The target is prefoldin subunit alpha from Desulfurococcaceae: MSKESGEERRVVTVEELIARATQLREYLNLLNSQIESLTLQASELQLVINTLNSLPETSSSNLMVLDRFNTVFIPININENWLNHVIVNIGGSYYIKTNRDKAVELINKRLDSVKRVLDELVKRYQIVLNEYNAIQRVLSAVYAKIMEEKKETSVDTSTAG

The starting binder is an antibody Fv: VH: EVQLVESGGGLVKPGGSLKLSCAASGFFMDVYYMSWVRQSPEKRLEWVATIKPGGSKTYYPDSVKGRFTISRDNAKNTLYLQMSSLRSDDTAIYYCTRRENPAFPADYWGQGTILTVSS VL: DIVVTQSPKFMSTSAGDRVSITCKARQDYFFFNNWYQQKPGQSPKLLIYRTSKRYTGVPDRFTGSGSGTDFTLTISSVQSEDVADYFCQQTFSGRFTFGAGTKLELK

Here is the predicted structure of the unmutated complex.
Amino acid sequence: MSKESGEERRVVTVEELIARATQLREYLNLLNSQIESLTLQASELQLVINTLNSLPETSSSNLMVLDRFNTVFIPININENWLNHVIVNIGGSYYIKTNRDKAVELINKRLDSVKRVLDELVKRYQIVLNEYNAIQRVLSAVYAKIMEEKKETSVDTSTAG
Amino acid sequence: EVQLVESGGGLVKPGGSLKLSCAASGFFMDVYYMSWVRQSPEKRLEWVATIKPGGSKTYYPDSVKGRFTISRDNAKNTLYLQMSSLRSDDTAIYYCTRRENPAFPADYWGQGTILTVSS
Amino acid sequence: DIVVTQSPKFMSTSAGDRVSITCKARQDYFFFNNWYQQKPGQSPKLLIYRTSKRYTGVPDRFTGSGSGTDFTLTISSVQSEDVADYFCQQTFSGRFTFGAGTKLELK
Repeated sequence: MSKESGEERRVVTVEELIARATQLREYLNLLNSQIESLTLQASELQLVINTLNSLPETSSSNLMVLDRFNTVFIPININENWLNHVIVNIGGSYYIKTNRDKAVELINKRLDSVKRVLDELVKRYQIVLNEYNAIQRVLSAVYAKIMEEKKETSVDTSTAG
Repeated sequence: EVQLVESGGGLVKPGGSLKLSCAASGFFMDVYYMSWVRQSPEKRLEWVATIKPGGSKTYYPDSVKGRFTISRDNAKNTLYLQMSSLRSDDTAIYYCTRRENPAFPADYWGQGTILTVSS
Repeated sequence: DIVVTQSPKFMSTSAGDRVSITCKARQDYFFFNNWYQQKPGQSPKLLIYRTSKRYTGVPDRFTGSGSGTDFTLTISSVQSEDVADYFCQQTFSGRFTFGAGTKLELK
């Protein structure tokens, strides 16, 4: 049995609201991290698509950048057959060899999945934030009522004394 | 009502430093991403810094990275922007903004504080 | 960084007219397009988020549409209080970028 329920009929209510607000704040932090992670994943997938669509379709000598910040480049030769020899991860440890257009299609399907999850997480975030804000409004009203009751009690005791 | 009130702007010589403050009221800052956005004399808007609700991560564009530091004190409901190595192209109105999550735009803006960087 | 190109720069129209402002990018940024209104002497205010969602208190005459690389803000019947600068913004990446703005005036 919670000690809070018997001793503090008004205090237990405030403590419950504060505890719920704390839990919601922690959940919002988790959702923020998930949204950031998926946004980065979507950005990386979009860069893959842009790269696949920008690579030369004929044999060529090029520089390949190893990182997003252009820190390191290596010289490479792009085989004219690369358009038909793109290797794509399709889940877990499974890979397929396919052509550029099918690879882009597969990556776009993955992007659609990430977009759907992002949309769901953003909607869930809004619902949780709305509950958090609603609790904060209730806490403000409860504190105002408690302070008014304590003020009235104080004044009544003073005048009665 | 949600309010964001910036302060600390002024006239600074190139190479100087200045710290901006933003007092938040009407909401608890602790669950919000907070950002600074500046508006040039030409009315161009540029994001300059973001800080996570917990303060564990900060984000900057290349234009200010290494020169600007965003920080927050959730207990005081206050956001800060420490600026150093100021240049004439940092001249702008600096707005404090609130964002609910990493993908959401600024739903509230302060009135702004003016920074002028001039010899 | 995702460059968002906003047009027109300037628009002069009559009250009651339907106007549109466009925002375009070379990169797909999905539904992460937002619109702000800035009236003279005021800070920007959020109008539209996630492409088409009106923020609290925004009149029905403001609508957002588009997807991917092309986004539009439409004002179905311009009112005198709509005289303002309008900015689009992408929030797809953590490195937010804004359009250059559109100044809307009444004739």

The site is helical, spanning target R25 to N50 and K115 to Q136, and mixes hydrophobic side chains with polar and charged ones. Numbering runs sequentially along each chain and follows no antibody scheme. All structures and binding effects here are computed, not measured.

What happens to binding with three heavy-chain substitutions, Y to Q at position 32, Y to L at 33 and E to I at 100? It is predicted to fall. Q32 loses the hydrogen bond to target N133, L33 lets go of target N32 and E36, and I100 no longer rests against target L129. Any of these losses could contribute.

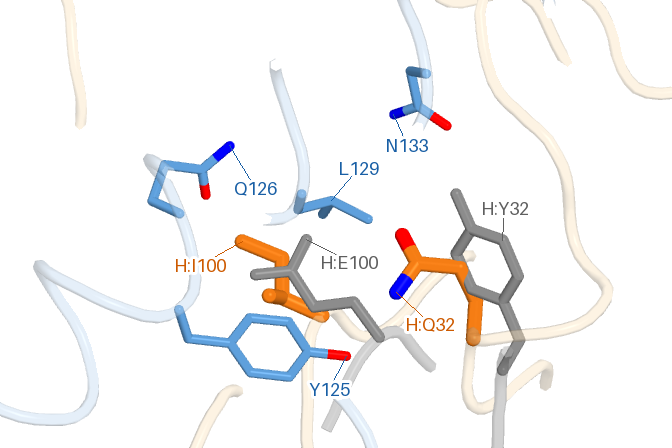
Heavy-chain E to I at 100 and Y to Q at 32, with old side chains gray, new ones orange, and target Y125, L129 and N133 blue. Here and below, any dashes link polar atoms that lie close in one sampled model; the discussion ignores those that don't recur across predictions.

How would you describe the impact of N to F at heavy-chain position 101? Negative, the prediction says. The ring keeps target Y125 and adds I35 and V122, but contacts elsewhere with target R25, S33 and D119 disappear. Fitting it in may disturb the rest of the interface.

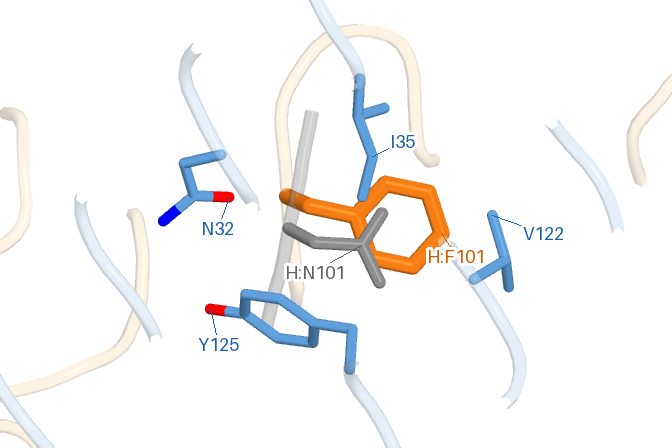
Heavy-chain N to F at 101, beside target I35, V122 and Y125.

Does K to R at heavy-chain position 52 give better affinity than the best design so far? Yes, predicted affinity improves, and the substitution is kept. Lysine hydrogen-bonds to target S33, whereas arginine forms a salt bridge with target E36. Its longer reach and broad charged tip plausibly suit that carboxylate.

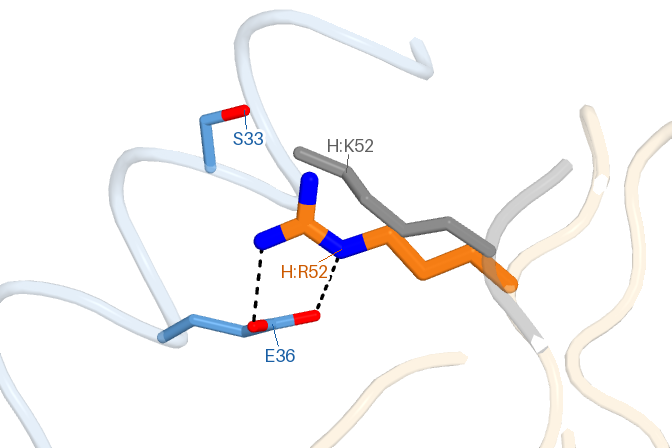
Heavy-chain K to R at 52, beside target S33 and E36.

Do Y to S at heavy-chain position 32 and F to G at 104 leave binding unchanged? Yes, roughly, in the model, and neither is kept. Serine gives up target L129 and N133, while heavy-chain F104 had only grazed target Q126. New contacts from heavy-chain F28 to target N133 and R137 may compensate.

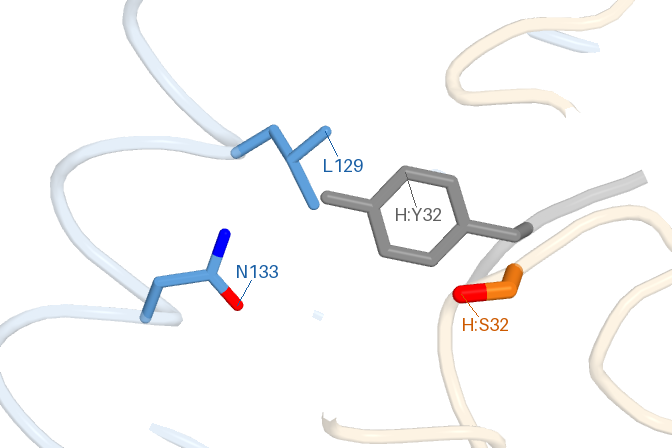
Heavy-chain Y to S at 32, with target L129 and N133.

What happens with F to Y at heavy-chain position 28 and Y to F at 33? Predicted binding stays put, as does the best design so far. The hydroxyl added at 28 bonds to target S140, while the ring at 33 keeps target N32 but loses E36. The gain and loss may cancel.

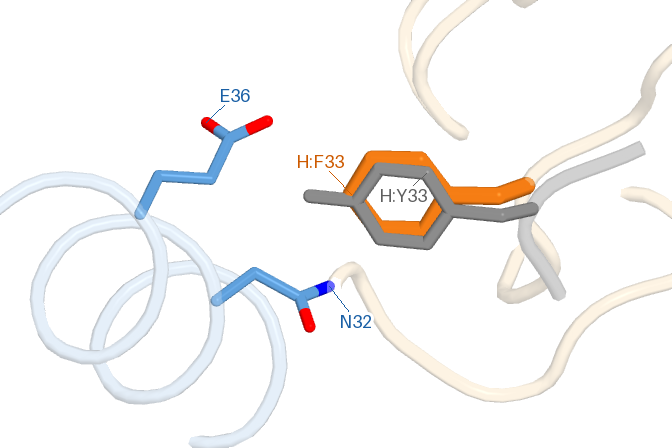
Heavy-chain Y to F at 33, with target N32 and E36.

What is the impact of D to E at heavy-chain position 30 and Y to F at 32? It is predicted to be negative. The longer acid retains the salt bridge to target R25 and the hydrogen bond to Y132. F32 still lies against target L129 but cannot bond to N133. The earlier serine variant loses that bond without a net cost, so the contacts do not settle the cause.

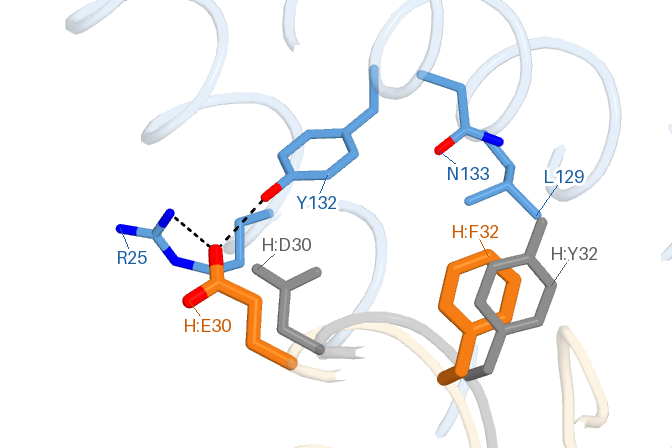
Heavy-chain D to E at 30 and Y to F at 32, with target R25, L129, Y132 and N133.

Does R to Y at heavy-chain position 52, with F to Y at light-chain position 30, improve affinity? No, computed affinity is about equal, and neither is kept. Y52 replaces the salt bridge to target E36 with a hydrogen bond, while heavy-chain Y33 and Y59 lose their bonds to it. Light-chain Y30 trades target L111 for S43 and K115, perhaps offsetting this.

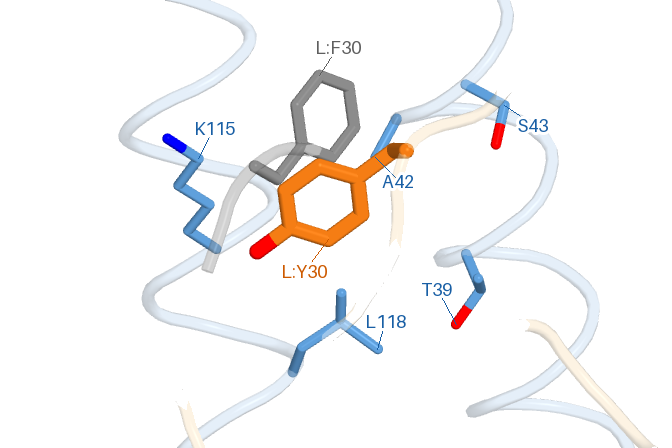
Light-chain F to Y at 30, with the old binder overlaid on the new pose, near target A42, S43 and K115.

Does R to Y at heavy-chain position 52 leave binding unchanged when paired with N to Y at 101? No, modelled binding goes down. The same bonds to target E36 are lost, while Y101 touches target V122 as well as Y125. Together with the phenylalanine result, this suggests that a large ring fits poorly at 101.

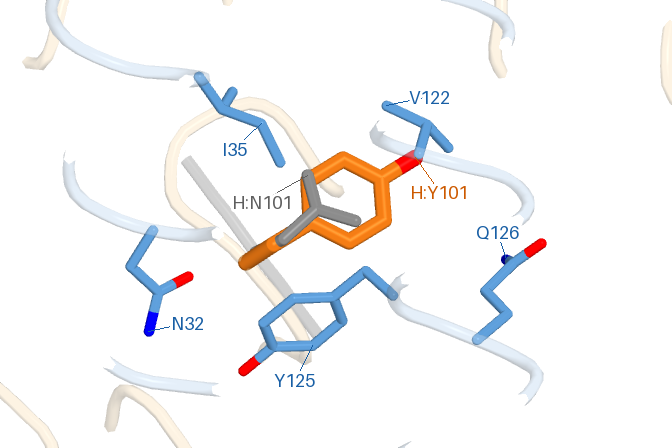
Heavy-chain N to Y at 101, near target I35, V122 and Y125.

What happens with F to D at light-chain position 31 and S to T at 93? Binding is expected to hold level, and neither is adopted. Phenylalanine lies against target K115 and D119, whereas aspartate only brushes K115. Threonine, like serine, hardly reaches target T39. The ring at 31 appears dispensable here.

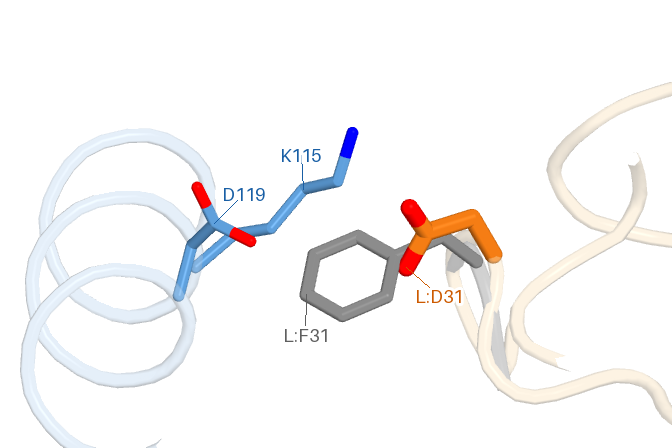
Light-chain F to D at 31, with target K115 and D119.

How would you describe the impact of F to P at heavy-chain position 28 and F to M at light-chain position 96? Positive, by prediction, and both carry forward. Where phenylalanine meets only target Q136, the compact proline nestles against Y132, N133 and Q136, and it may also stiffen the loop. Neither residue at 96 makes lasting target contact, but nearby light-chain S93 gains a hydrogen bond to target E36, so methionine could be helping indirectly.

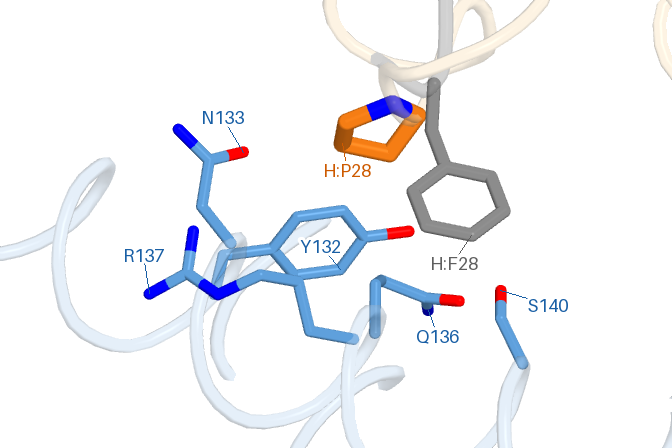
Heavy-chain F to P at 28, with target Y132, N133 and Q136.

Does affinity improve with P to E at heavy-chain position 28, A to E at heavy-chain 103 and Y to H at light-chain 29? No, predicted affinity is poorer. E28 loses target Y132 and N133, and E103 sets a charge against hydrophobic target V122. Either could be costly. Light-chain H29, like the tyrosine, makes only glancing contact.

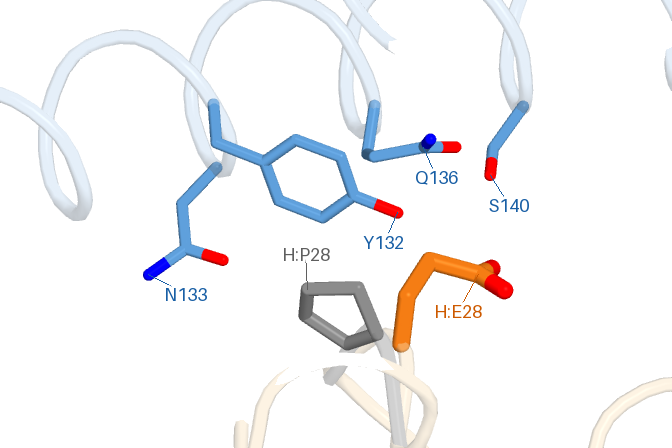
Heavy-chain P to E at 28, with target Y132, N133 and Q136.

Do E to Q at heavy-chain position 100 and Y to V at light-chain position 29 leave binding unchanged? Yes, computed binding is about the same, and neither stays. Q100 preserves the backbone bond to target Y125 and the contact with L129, and adds a bond to Q126. V29 loses its faint hold on the target, and light-chain S93 loses its bond to target E36. The charge at 100 seems inessential.

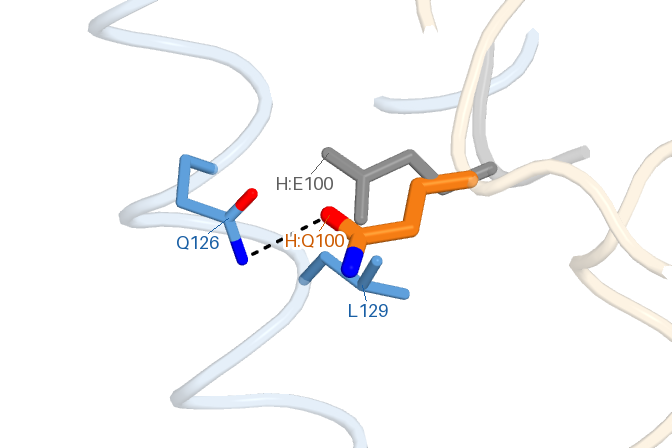
Heavy-chain E to Q at 100, with target Q126 and L129.

What happens with Y to F at heavy-chain position 33, N to H at heavy-chain 101 and S to L at light-chain 93? Predicted binding goes up, and all three are kept. Positions 33 and 93 both give up hydrogen bonds to target E36, but leucine now covers target E36, T39 and L40. H101 extends from target Y125 to I35 and V122, and heavy-chain R52 gains a bond to target N29. Broader packing may outweigh the lost bonds, though no single substitution can claim the credit. Phenylalanine at 101 reaches the same three residues, so if histidine helps, its smaller, more polar ring may be why.

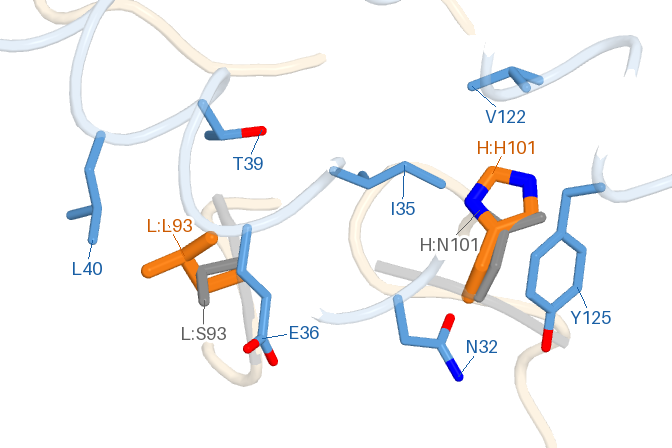
Heavy-chain N to H at 101 and light-chain S to L at 93, with target I35, E36, T39, L40, V122 and Y125.

What is the impact of E to Q at heavy-chain position 100 and A to L at 103? Negligible in the model, so neither is retained. Q100 matches the glutamate's contacts. Leucine presses on target I35 and T39, where alanine had little reach, but heavy-chain H101 loses I35, suggesting that the packing is merely redistributed.

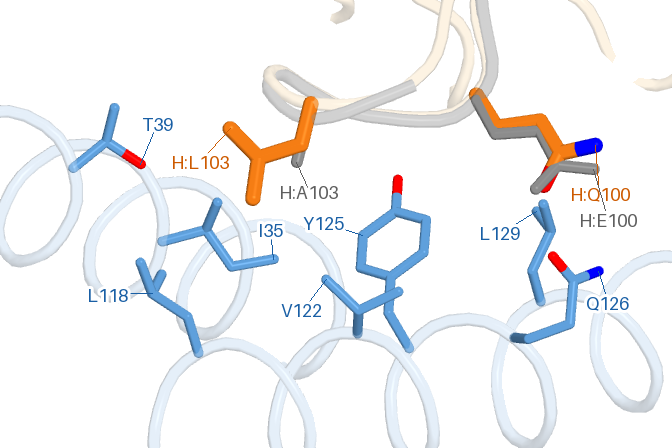
Heavy-chain E to Q at 100 and A to L at 103, with target I35, T39, Y125 and L129.

Does G to H at light-chain position 94 give better affinity than the best design so far? No, it is predicted to be poorer. Neither residue steadily touches the target, but heavy-chain Y59 loses its hydrogen bond to target E36. The effect looks indirect, and the loop may need glycine's small size or flexibility.

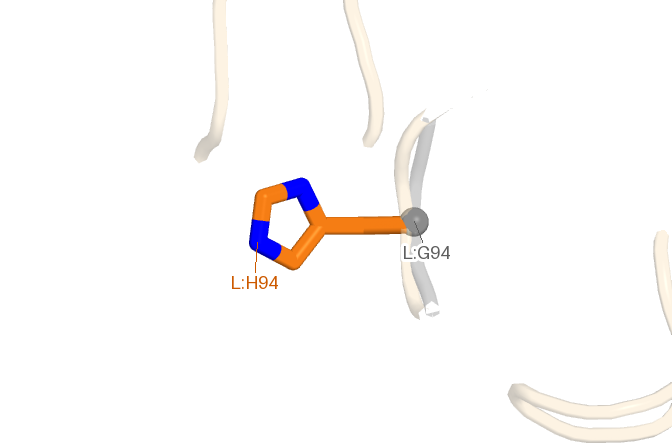
Light-chain G to H at 94, with no target residue near enough to draw.

The best design overall carries heavy-chain P28, F33, R52 and H101 with light-chain L93 and M96. It is predicted to bind far better than the start, with a confidently modelled interface: VH: EVQLVESGGGLVKPGGSLKLSCAASGFPMDVYFMSWVRQSPEKRLEWVATIRPGGSKTYYPDSVKGRFTISRDNAKNTLYLQMSSLRSDDTAIYYCTRREHPAFPADYWGQGTILTVSS VL: DIVVTQSPKFMSTSAGDRVSITCKARQDYFFFNNWYQQKPGQSPKLLIYRTSKRYTGVPDRFTGSGSGTDFTLTISSVQSEDVADYFCQQTFLGRMTFGAGTKLELK

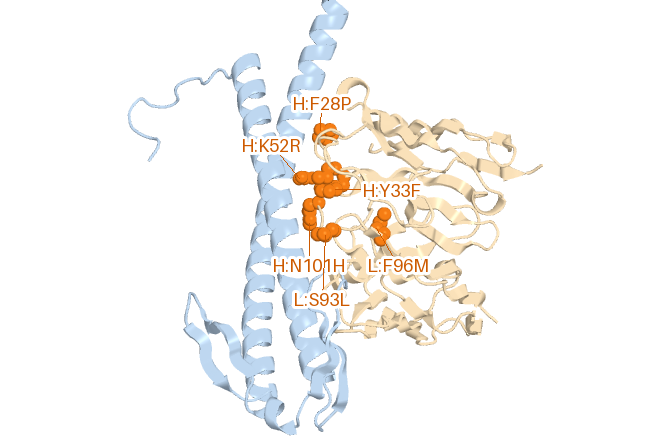
The final complex, with the target pale blue, the binder pale orange and substituted side chains as orange spheres.

So what does this target want? The predictions favor arginine over lysine at heavy-chain 52, the only gain traced to a single substitution, although its partner shifts from target E36 to N29 by the final model. In combination with other changes, they favor modestly sized side chains that pack closely: proline at heavy-chain 28 against target Y132, N133 and Q136, histidine at heavy-chain 101 among target I35, V122 and Y125, and leucine at light-chain 93 over target T39 and L40.

Around these, the favored interface pairs acidic heavy-chain D30 with target R25 and basic light-chain R50 with target D119. Heavy-chain Y59 bonds to target E36, while heavy-chain V31 and P102 and light-chain F30 and F92 supply hydrophobic contact. The predictions argue against large rings at heavy-chain 101, histidine in place of light-chain G94 and, less certainly, acids at heavy-chain 28 and 103.